Scientist: This site poses an awkward chemical problem. One helix of the target offers acidic side chains beside small greasy patches, and next to it lie a loop with an exposed tyrosine and an arginine, and a strand edge with a phenylalanine and a valine. A binder has to answer charge, grease and bare backbone all at once. The target is a DUF1292 domain-containing protein from bacteria, and the binder is a minibinder of 88 residues.
Target sequence: MPYRFEREARTPYSEVFIIEDEEGNEVGRVDIHFTPSVTYATLCVQDGMDEEAVQDLISQIDERLVMTTDPYREDFVVTVWKGREAGVYSDEDEETEEELDFEDTDNGHRR
Starting binder: SEMTREQAMKIVEKLQEAVEEIEDEEIKSELQEYADEIEDIIESGEDLSEEILSIVEKMKERAPEIADFGLRFKVLSKARQLAAYAEQ

In silico complex, binder last:
């Protein structure tokens, strides 16, 4: 089955993708680092993904995301972790205590 | 820029090394033949890109029968690099 890859982040030498199955369920993520000779990937997938599915996913990552970017890599090293995301944390304040509260005389032109 | 013939030959050598470690003799023998065919084409210097791609597809079809995950990964990875060489 073809997985869907949603890019979350990109630098000149790295990319981060969220991985979804055909039904739109998030099944994992991959962080890819391109170096002069080796492409390193950290692949995190759900516990329930069997070995054949992991191998298929790795093949799709290499074919669709890695070889399209650096087909001359000498090696592709994948470290696989199984589990679930424990949390996502950010230091940006979601509360708007500025006078940009959310009374609705205006449309929240805050910020 | 482009993958050189020398680089492609090194990839074939690594592929042959991985295939040699396969325990199932039938799968090993078949993949050895495919890798040797790719090697011969590359050594010839002829532009036989479609033939290399055809052989790579045959390797991909057999790869799921490789029991060892690591060897299967290596065979598939090297096959993809050879396909990229053929397509350049």
């Amino acid at each position: 089955m073809p997985y869907r890859f949603e890019r979350e982040a990109r630098t000149p030498y790295s990319e981060v993708f969220i991985i979804e199955d055909e039904e739109g369920n998030e099944v994992g993520r991959v962080d890819i680092h391109f170096t002069p000779s080796v492409t390193y990937a950290t692949l995190c997938v759900q516990d329930g993904m069997d070995e054949e599915a992991v191998q298929d996913l790795i093949s799709q990552i290499d074919e669709r995301l890695v070889m399209t970017t650096d087909p001359y890599r000498e090696d592709f090293v994948v470290t696989v972790w199984k589990g679930r995301e424990a949390g996502v944390y950010s230091d940006e304040d979601e509360e708007t205590e500025e006078e940009l509260d959310f009374e609705d005389t205006d449309n929240g032109h805050r910020r | 820029s482009e993958m050189t013939r020398e680089q492609a030959m090194k990839i074939v050598e690594k592929l042959q090394e991985a295939v040699e470690e396969i325990e199932d003799e039938e799968i090993k023998s078949e993949l050895q033949e495919y890798a040797d065919e790719i090697e011969d084409i590359i050594e010839s210097g002829e532009d036989l890109s479609e033939e290399i791609l055809s052989i790579v597809e045959k390797m991909k079809e057999r790869a799921p029968e490789i029991a060892d995950f690591g060897l299967r990964f290596k065979v598939l990875s090297k096959a993809r690099q050879l396909a990229a060489y053929a397509e350049q």

Colleague: One caution: structures and binding effects here are all computed, and none has been measured. In the starting model, the binder's last helix does most of the work. Its Phe69 sits against the target's Glu51, Val54, Gln55 and Ile58, its Phe73 reaches Ile58, Phe76 and Val78, and its Arg80 pairs with Asp62. Near the binder's start, Met3 covers the target's Tyr72.

Scientist: Take Arg80 first. How does threonine in place of Arg80 change binding to the target?

Colleague: It is predicted to erode binding, and by a large margin, so the starting design stays the running best. Arg80 forms a salt bridge with the target's Asp62, hydrogen-bonds to Ser59 and lies along Glu63, despite having the target's Arg73 nearby. The variant's model is too unsettled to show what Thr80 touches. A likely reason is charge: threonine is short and neutral, so it cannot replace that salt bridge.

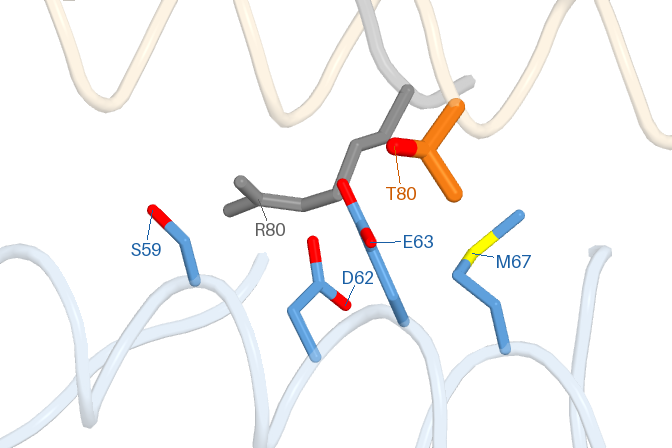
Close-up of threonine (orange) in place of the binder's Arg80 (gray), with the target's Ser59, Asp62, Glu63 and Met67 in blue. Each close-up shows one of several predicted models, with close polar atoms joined by dashes; some don't hold up in repeat predictions, and the text doesn't count them.

Scientist: Now histidine in place of Phe73, which faces the strand edge. What does that swap do to affinity for the target?

Colleague: It probably raises it, a plain gain in the predictions, and His73 is carried forward. Phe73 rests on the target's Ile58, Phe76 and Val78. His73 keeps only Phe76, but its side chain adds a hydrogen bond to that residue's backbone. Perhaps a ring that is also polar suits an exposed strand edge. Nearby, the binder's Arg72 now pairs with the target's Glu52.

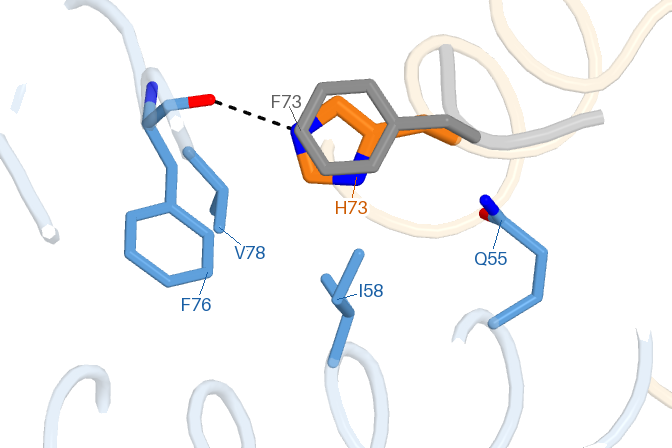
Close-up of histidine in place of the binder's Phe73, with the target's Gln55, Ile58, Phe76 and Val78.

Scientist: The next variant has three swaps: isoleucine in place of Met3, serine in place of Glu33 and tryptophan in place of Arg72. Does it give better affinity than the running best?

Colleague: Yes, better predicted affinity, and all three swaps are kept. Ile3 covers the target's Pro71 and Tyr72, though Met3's backbone hydrogen bond to Tyr72 is gone. Position 33 has no steady contact before or after. Trp72 gives up the salt bridge with Glu52 and lies over Glu52 and Gln55 instead. The binder's Gln7 and Ile11 also reach Tyr72 now. Added greasy and aromatic surface may be what helps, but the three swaps can't be separated.

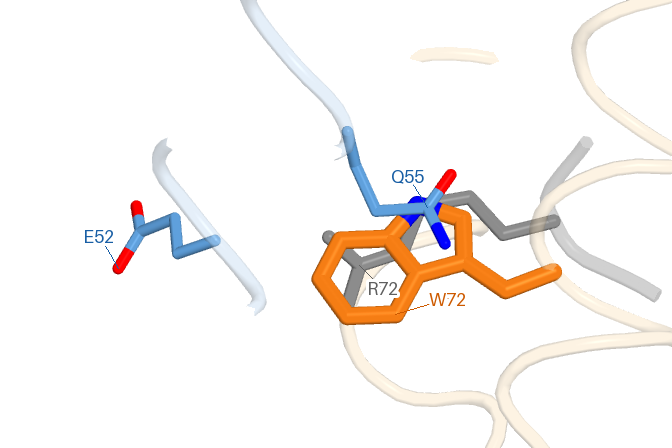
Close-up of tryptophan in place of the binder's Arg72, with the target's Glu52 and Gln55.

Scientist: Another triple: glutamine in place of Ile3, glutamate in place of Gln7 and arginine in place of Lys78. Is the effect on affinity positive, negative or null?

Colleague: Negative in the predictions, and strongly so; the running best is unchanged. Gln3 and Glu7 both lose the target's Tyr72, and Ile11 loses it too as the whole pose moves. Arg78 still hydrogen-bonds to the backbone of Glu74, just as Lys78 does. The trouble therefore seems likelier to lie at positions 3 and 7, where polar or charged side chains may suit a tyrosine surface poorly. Which of the two matters more is open.

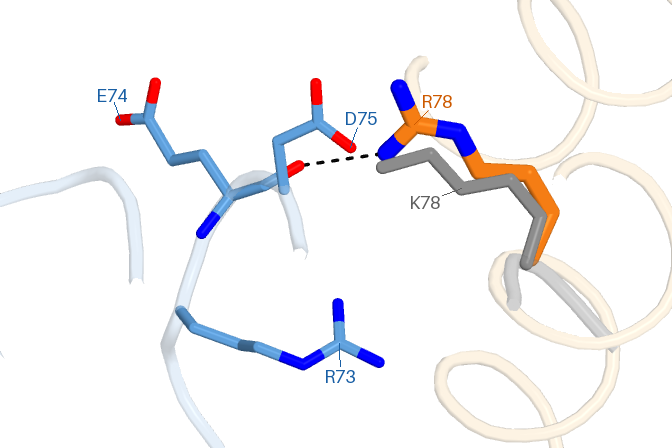
Close-up of arginine in place of the binder's Lys78, with the target's Arg73, Glu74 and Asp75.

Scientist: What about going back at the strand edge, with phenylalanine in place of His73? Is that a gain-of-affinity substitution now?

Colleague: No, it is predicted to reduce affinity sharply, so His73 stays. His73 holds the backbone of the target's Phe76 through its side chain, and phenylalanine's side chain has no polar atom to do that. That loss may contribute, but the variant's modelled pose is too uncertain to show where Phe73 goes.

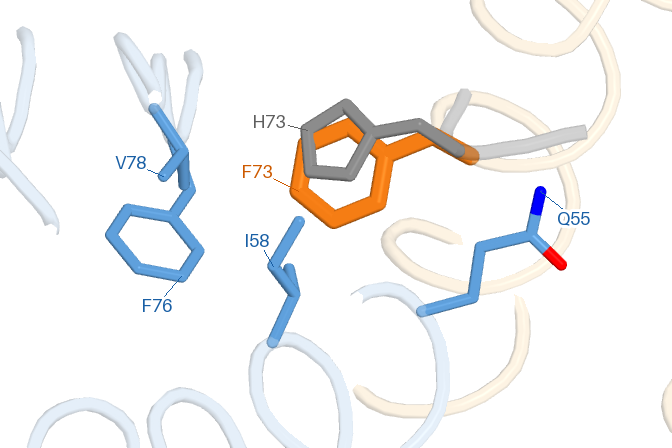
Close-up of phenylalanine in place of the binder's His73, with the target's Gln55, Ile58, Phe76 and Val78.

Scientist: Now a pair: serine in place of Leu76 and arginine in place of Lys78. What does it do to binding?

Colleague: It is predicted to boost binding, a plain gain, and both swaps are carried forward. Leu76 only grazes the target's Ser59, and Ser76 touches nothing steadily, so little is given up there. Arg78 keeps the hydrogen bond to the backbone of Glu74. Meanwhile the binder's Phe69 settles back against Val54, Gln55 and Ile58. Relieving a greasy side chain that had no greasy partner may help, but the pair doesn't show which swap matters.

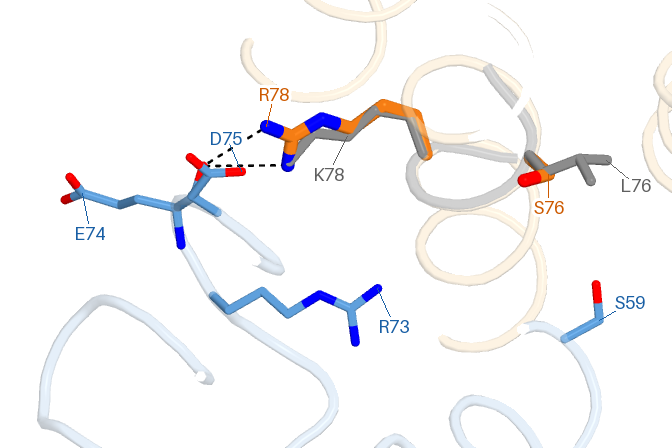
Close-up of arginine in place of the binder's Lys78 and serine in place of its Leu76, with the target's Ser59, Arg73, Glu74 and Asp75.

Scientist: Just before the last helix sits Pro64. How does lysine in place of Pro64 change affinity?

Colleague: It probably raises it, again plainly, and Lys64 joins the running best. Pro64 has only a marginal contact with the target's Gln55, and Lys64 has no steady one, so direct contacts don't explain the gain. A positive charge facing an acidic helix might help at longer range. Elsewhere, Arg80 regains Ser59 and Ala84 comes to rest on Met67.

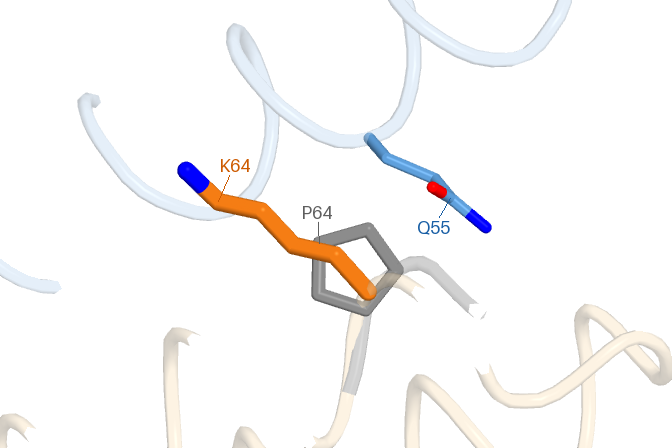
Close-up of lysine in place of the binder's Pro64, with the target's Gln55.

Scientist: Try two small changes together, threonine in place of Ser77 and serine in place of Ala84. Does this variant have better affinity than the running best?

Colleague: No, poorer predicted affinity, so neither is kept. Thr77 still hydrogen-bonds to the target's Arg73, as Ser77 does. Ala84 rests on Met67, whereas Ser84 makes only slight contact with Met67 and Pro71. A polar serine may suit a methionine less well, though the extra bulk of Thr77 can't be ruled out as the cause.

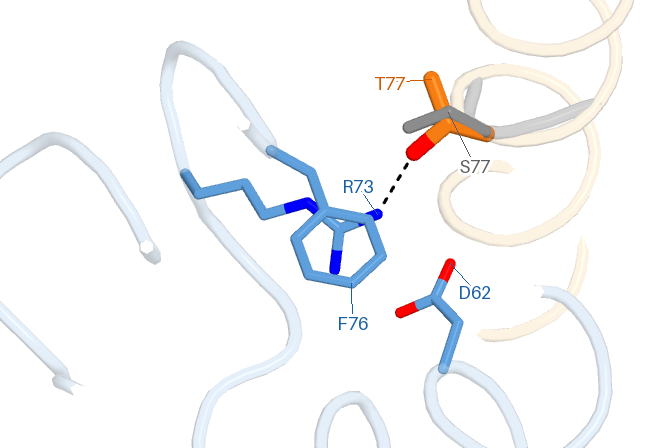
Close-up of threonine in place of the binder's Ser77, with the target's Asp62, Arg73 and Phe76.

Scientist: The background has changed since phenylalanine in place of His73 was last considered. In the present running best, is its effect positive, negative or null?

Colleague: Null, as far as the predictions can tell, and His73 remains. This time Phe73 has a clear place, covering the target's Ile58, Phe76 and Val78, while the hydrogen bond to Phe76's backbone is lost. Wider greasy contact may offset that loss. The contacts don't explain why the same swap looks so costly in the earlier background, so position 73 seems to depend on its surroundings.

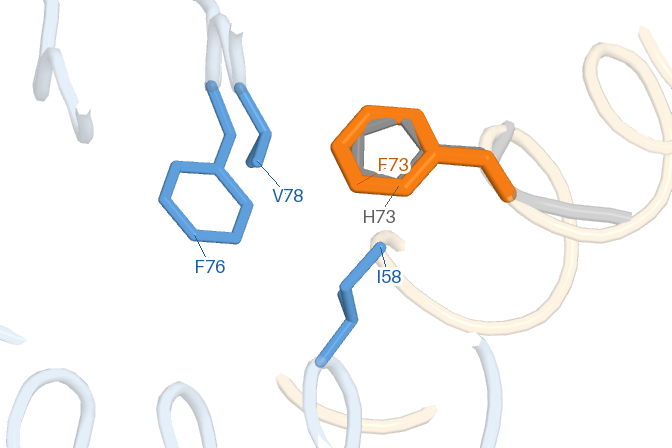
Close-up of phenylalanine in place of the binder's His73, with the target's Ile58, Phe76 and Val78.

Scientist: Next, leucine in place of Phe69 together with asparagine in place of Ser77. Is that a gain-of-affinity combination?

Colleague: No, the predicted affinity falls a long way, and the running best stands. Phe69 lies against Glu51, Val54, Gln55 and Ile58, and Ser77 hydrogen-bonds to the target's Arg73. Neither replacement can be placed reliably. Leucine lacks the aromatic ring, which may matter, but this pair alone can't say which swap does the damage.

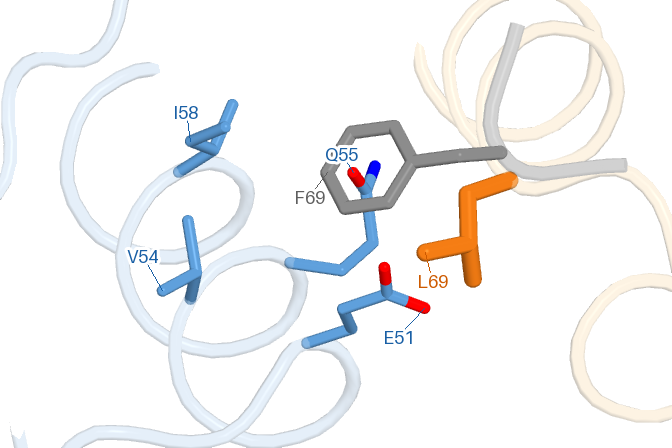
Close-up of leucine in place of the binder's Phe69, with the target's Glu51, Val54, Gln55 and Ile58.

Scientist: Then two arginines: one in place of Lys74, one in place of Gln81. How do they change binding?

Colleague: They are predicted to erode it, plainly, so both are dropped. Position 74 has no steady contact either way. Gln81 touches Met67 and Arg73 and hydrogen-bonds to the backbones of Pro71 and Arg73. Arg81 keeps the Arg73 backbone and gains Glu74's, but it loses Met67 and Pro71 and puts like charge beside the target's Arg73. That repulsion is a plausible cause. Contacts from Ile3, Gln7 and Ile11 also thin out.

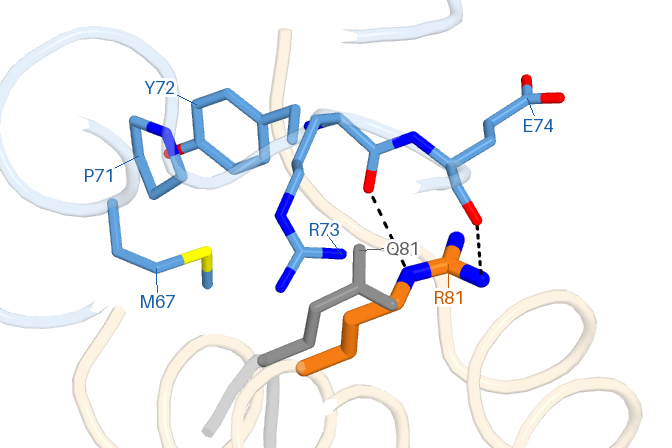
Close-up of arginine in place of the binder's Gln81, with the target's Met67, Pro71, Tyr72, Arg73 and Glu74.

Scientist: On the neighbouring helix, what does isoleucine in place of Lys60 do to affinity?

Colleague: It probably lowers it, a plain loss, and Lys60 stays. Lys60 forms a salt bridge with the target's Glu63, and Ile60 finds no steady partner. An uncharged side chain can't answer that acid, which is the likeliest reason. Arg80 also loses Ser59, and Ala84 loses Met67.

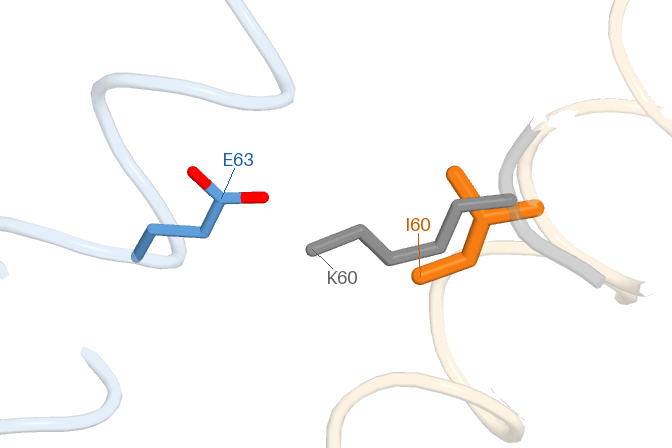
Close-up of isoleucine in place of the binder's Lys60, with the target's Glu63.

Scientist: A gentler one: valine in place of Ile11. Does it give better affinity than the running best?

Colleague: No, about equal predicted affinity, so Ile11 is retained. Ile11 rests on the target's Tyr72, and Val11 only just reaches it. Both are greasy and differ little in size, which may be why so little changes.

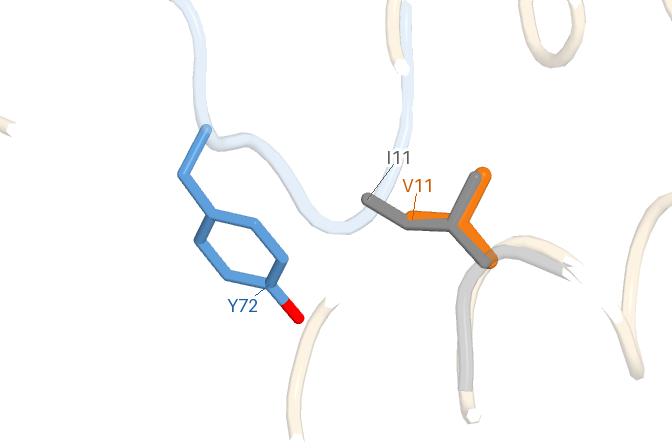
Close-up of valine in place of the binder's Ile11, with the target's Tyr72.

Scientist: Asparagine in place of Ser77 has so far come only with a partner. Alone, is its effect positive, negative or null?

Colleague: Negative, with a large predicted loss, so Ser77 stays. Asn77 actually gains a hydrogen bond to the target's Asp75 while keeping the one to Arg73. However, Ile3 loses Pro71, and Gln7 and Ile11 lose Tyr72. Asparagine's larger size may disturb the fit, though the contacts don't fully account for so large a drop. This swap alone is enough to hurt, so the earlier pair says little about leucine at 69.

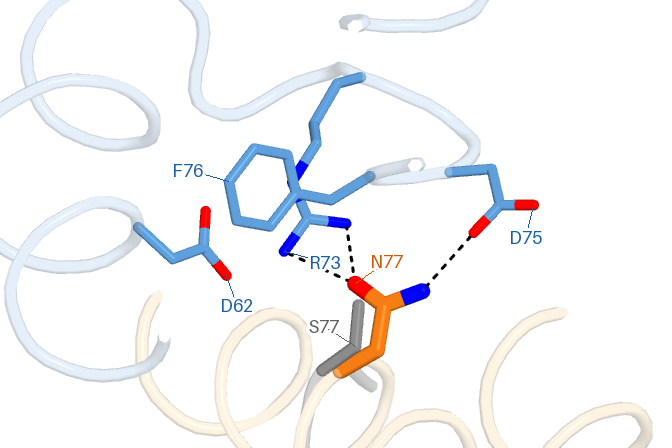
Close-up of asparagine in place of the binder's Ser77, with the target's Asp62, Arg73, Asp75 and Phe76.

Scientist: Consider lysine in place of Trp72, lysine in place of Arg78 and arginine in place of Gln81. Do they add up to a gain in affinity?

Colleague: No, they are predicted to reduce it greatly, and none is kept. Trp72 covers the target's Gln55 and Ile58, Arg78 holds Glu74's backbone, and Gln81 serves the loop. The variant's model leaves all three replacements without a dependable position. Lysine has no aromatic surface to replace tryptophan's, which may contribute, but the swaps are not separated.

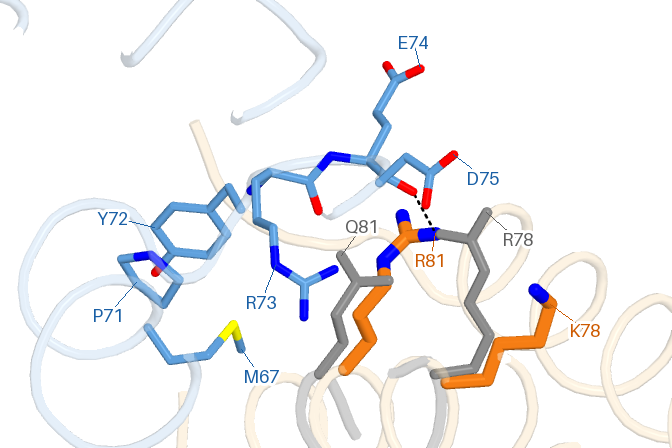
Close-up of arginine in place of the binder's Gln81 and lysine in place of its Arg78, with the target's Met67, Pro71, Tyr72, Arg73, Glu74 and Asp75.

Scientist: And methionine in place of Lys14 with tyrosine in place of Gln81? What happens to binding?

Colleague: It is predicted to be eroded severely, and the running best holds. Lys14's side chain hydrogen-bonds to the backbone of the target's Glu74, which methionine is poorly equipped to do. Tyrosine is also bulkier than Gln81. Either could matter, and the model is too uncertain to show new contacts.

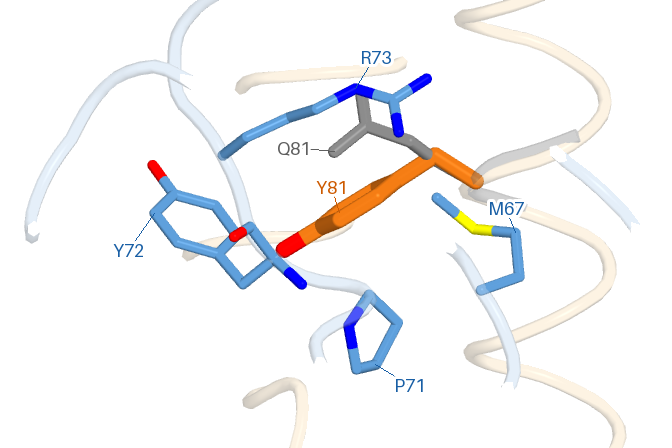
Close-up of tyrosine in place of the binder's Gln81, laid onto the earlier design's pose, with the target's Met67, Pro71, Tyr72 and Arg73.

Scientist: Take arginine in place of Lys60 and histidine in place of Phe69. How does this pair change affinity?

Colleague: It probably lowers it, and by a lot, so both originals stay. Arg60 preserves the positive charge that faces Glu63, which makes histidine at 69 the likelier culprit: it is more polar than the phenylalanine that meets Val54 and Ile58. That remains an inference, since the two swaps come together and neither has a settled place in the model.

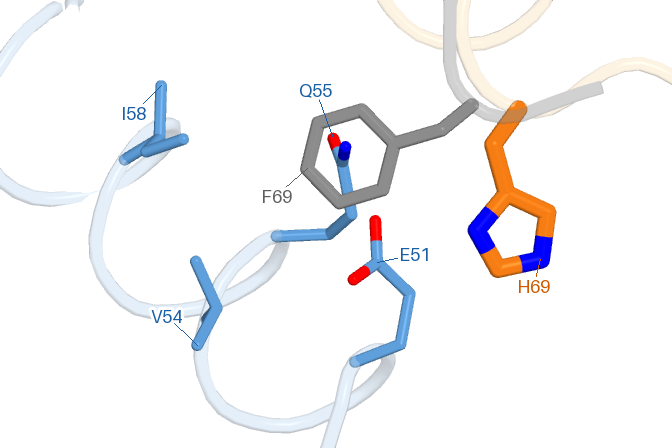
Close-up of histidine in place of the binder's Phe69, with the target's Glu51, Val54, Gln55 and Ile58.

Scientist: So which design is the overall best?

Colleague: The one carrying Lys64, with Ile3, Ser33, Trp72, His73, Ser76 and Arg78 from the earlier gains. Its predicted affinity is far better than the starting design's.
Final binder: SEITREQAMKIVEKLQEAVEEIEDEEIKSELQSYADEIEDIIESGEDLSEEILSIVEKMKERAKEIADFGLWHKVSSRARQLAAYAEQ

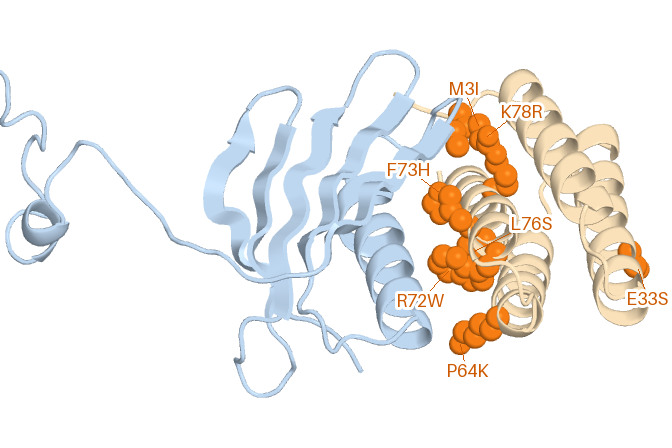
The whole final complex, with the target in pale blue, the binder in pale orange and the side chains that differ from the start as orange spheres.

Scientist: What, then, does this target want from a binder?

Colleague: The predictions favor positive charge against the acidic helix. Arg80 facing Asp62 and Lys60 facing Glu63 are the clearest cases, since losing either alone is costly. Lysine at 64 also helps by itself, without a contact to explain it.

Between those charges, they favor aromatic surface: Phe69 over Val54 and Ile58, and Trp72 over Gln55 and Ile58. The evidence there comes only from combined swaps. Position 73 accepts histidine or, in the later background, phenylalanine.

For the target's Tyr72, greasy residues at 3 and 11 look suitable, and valine serves about as well as isoleucine at 11. Polar Gln3 and acidic Glu7 are best avoided, though they were never separated.

Around the loop, a small Ser77 is favored, and asparagine there is a clear thing to avoid. Gln81 looks better than arginine or tyrosine, and Lys14 better than methionine, but each of those swaps had company. At 78, arginine and lysine can both hold Glu74's backbone. The broad lesson is to match the acids with positive charge, cover the greasy patches, and keep extra bulk and positive charge away from the target's Arg73 unless, like Arg80, the side chain also has an acid to pair with.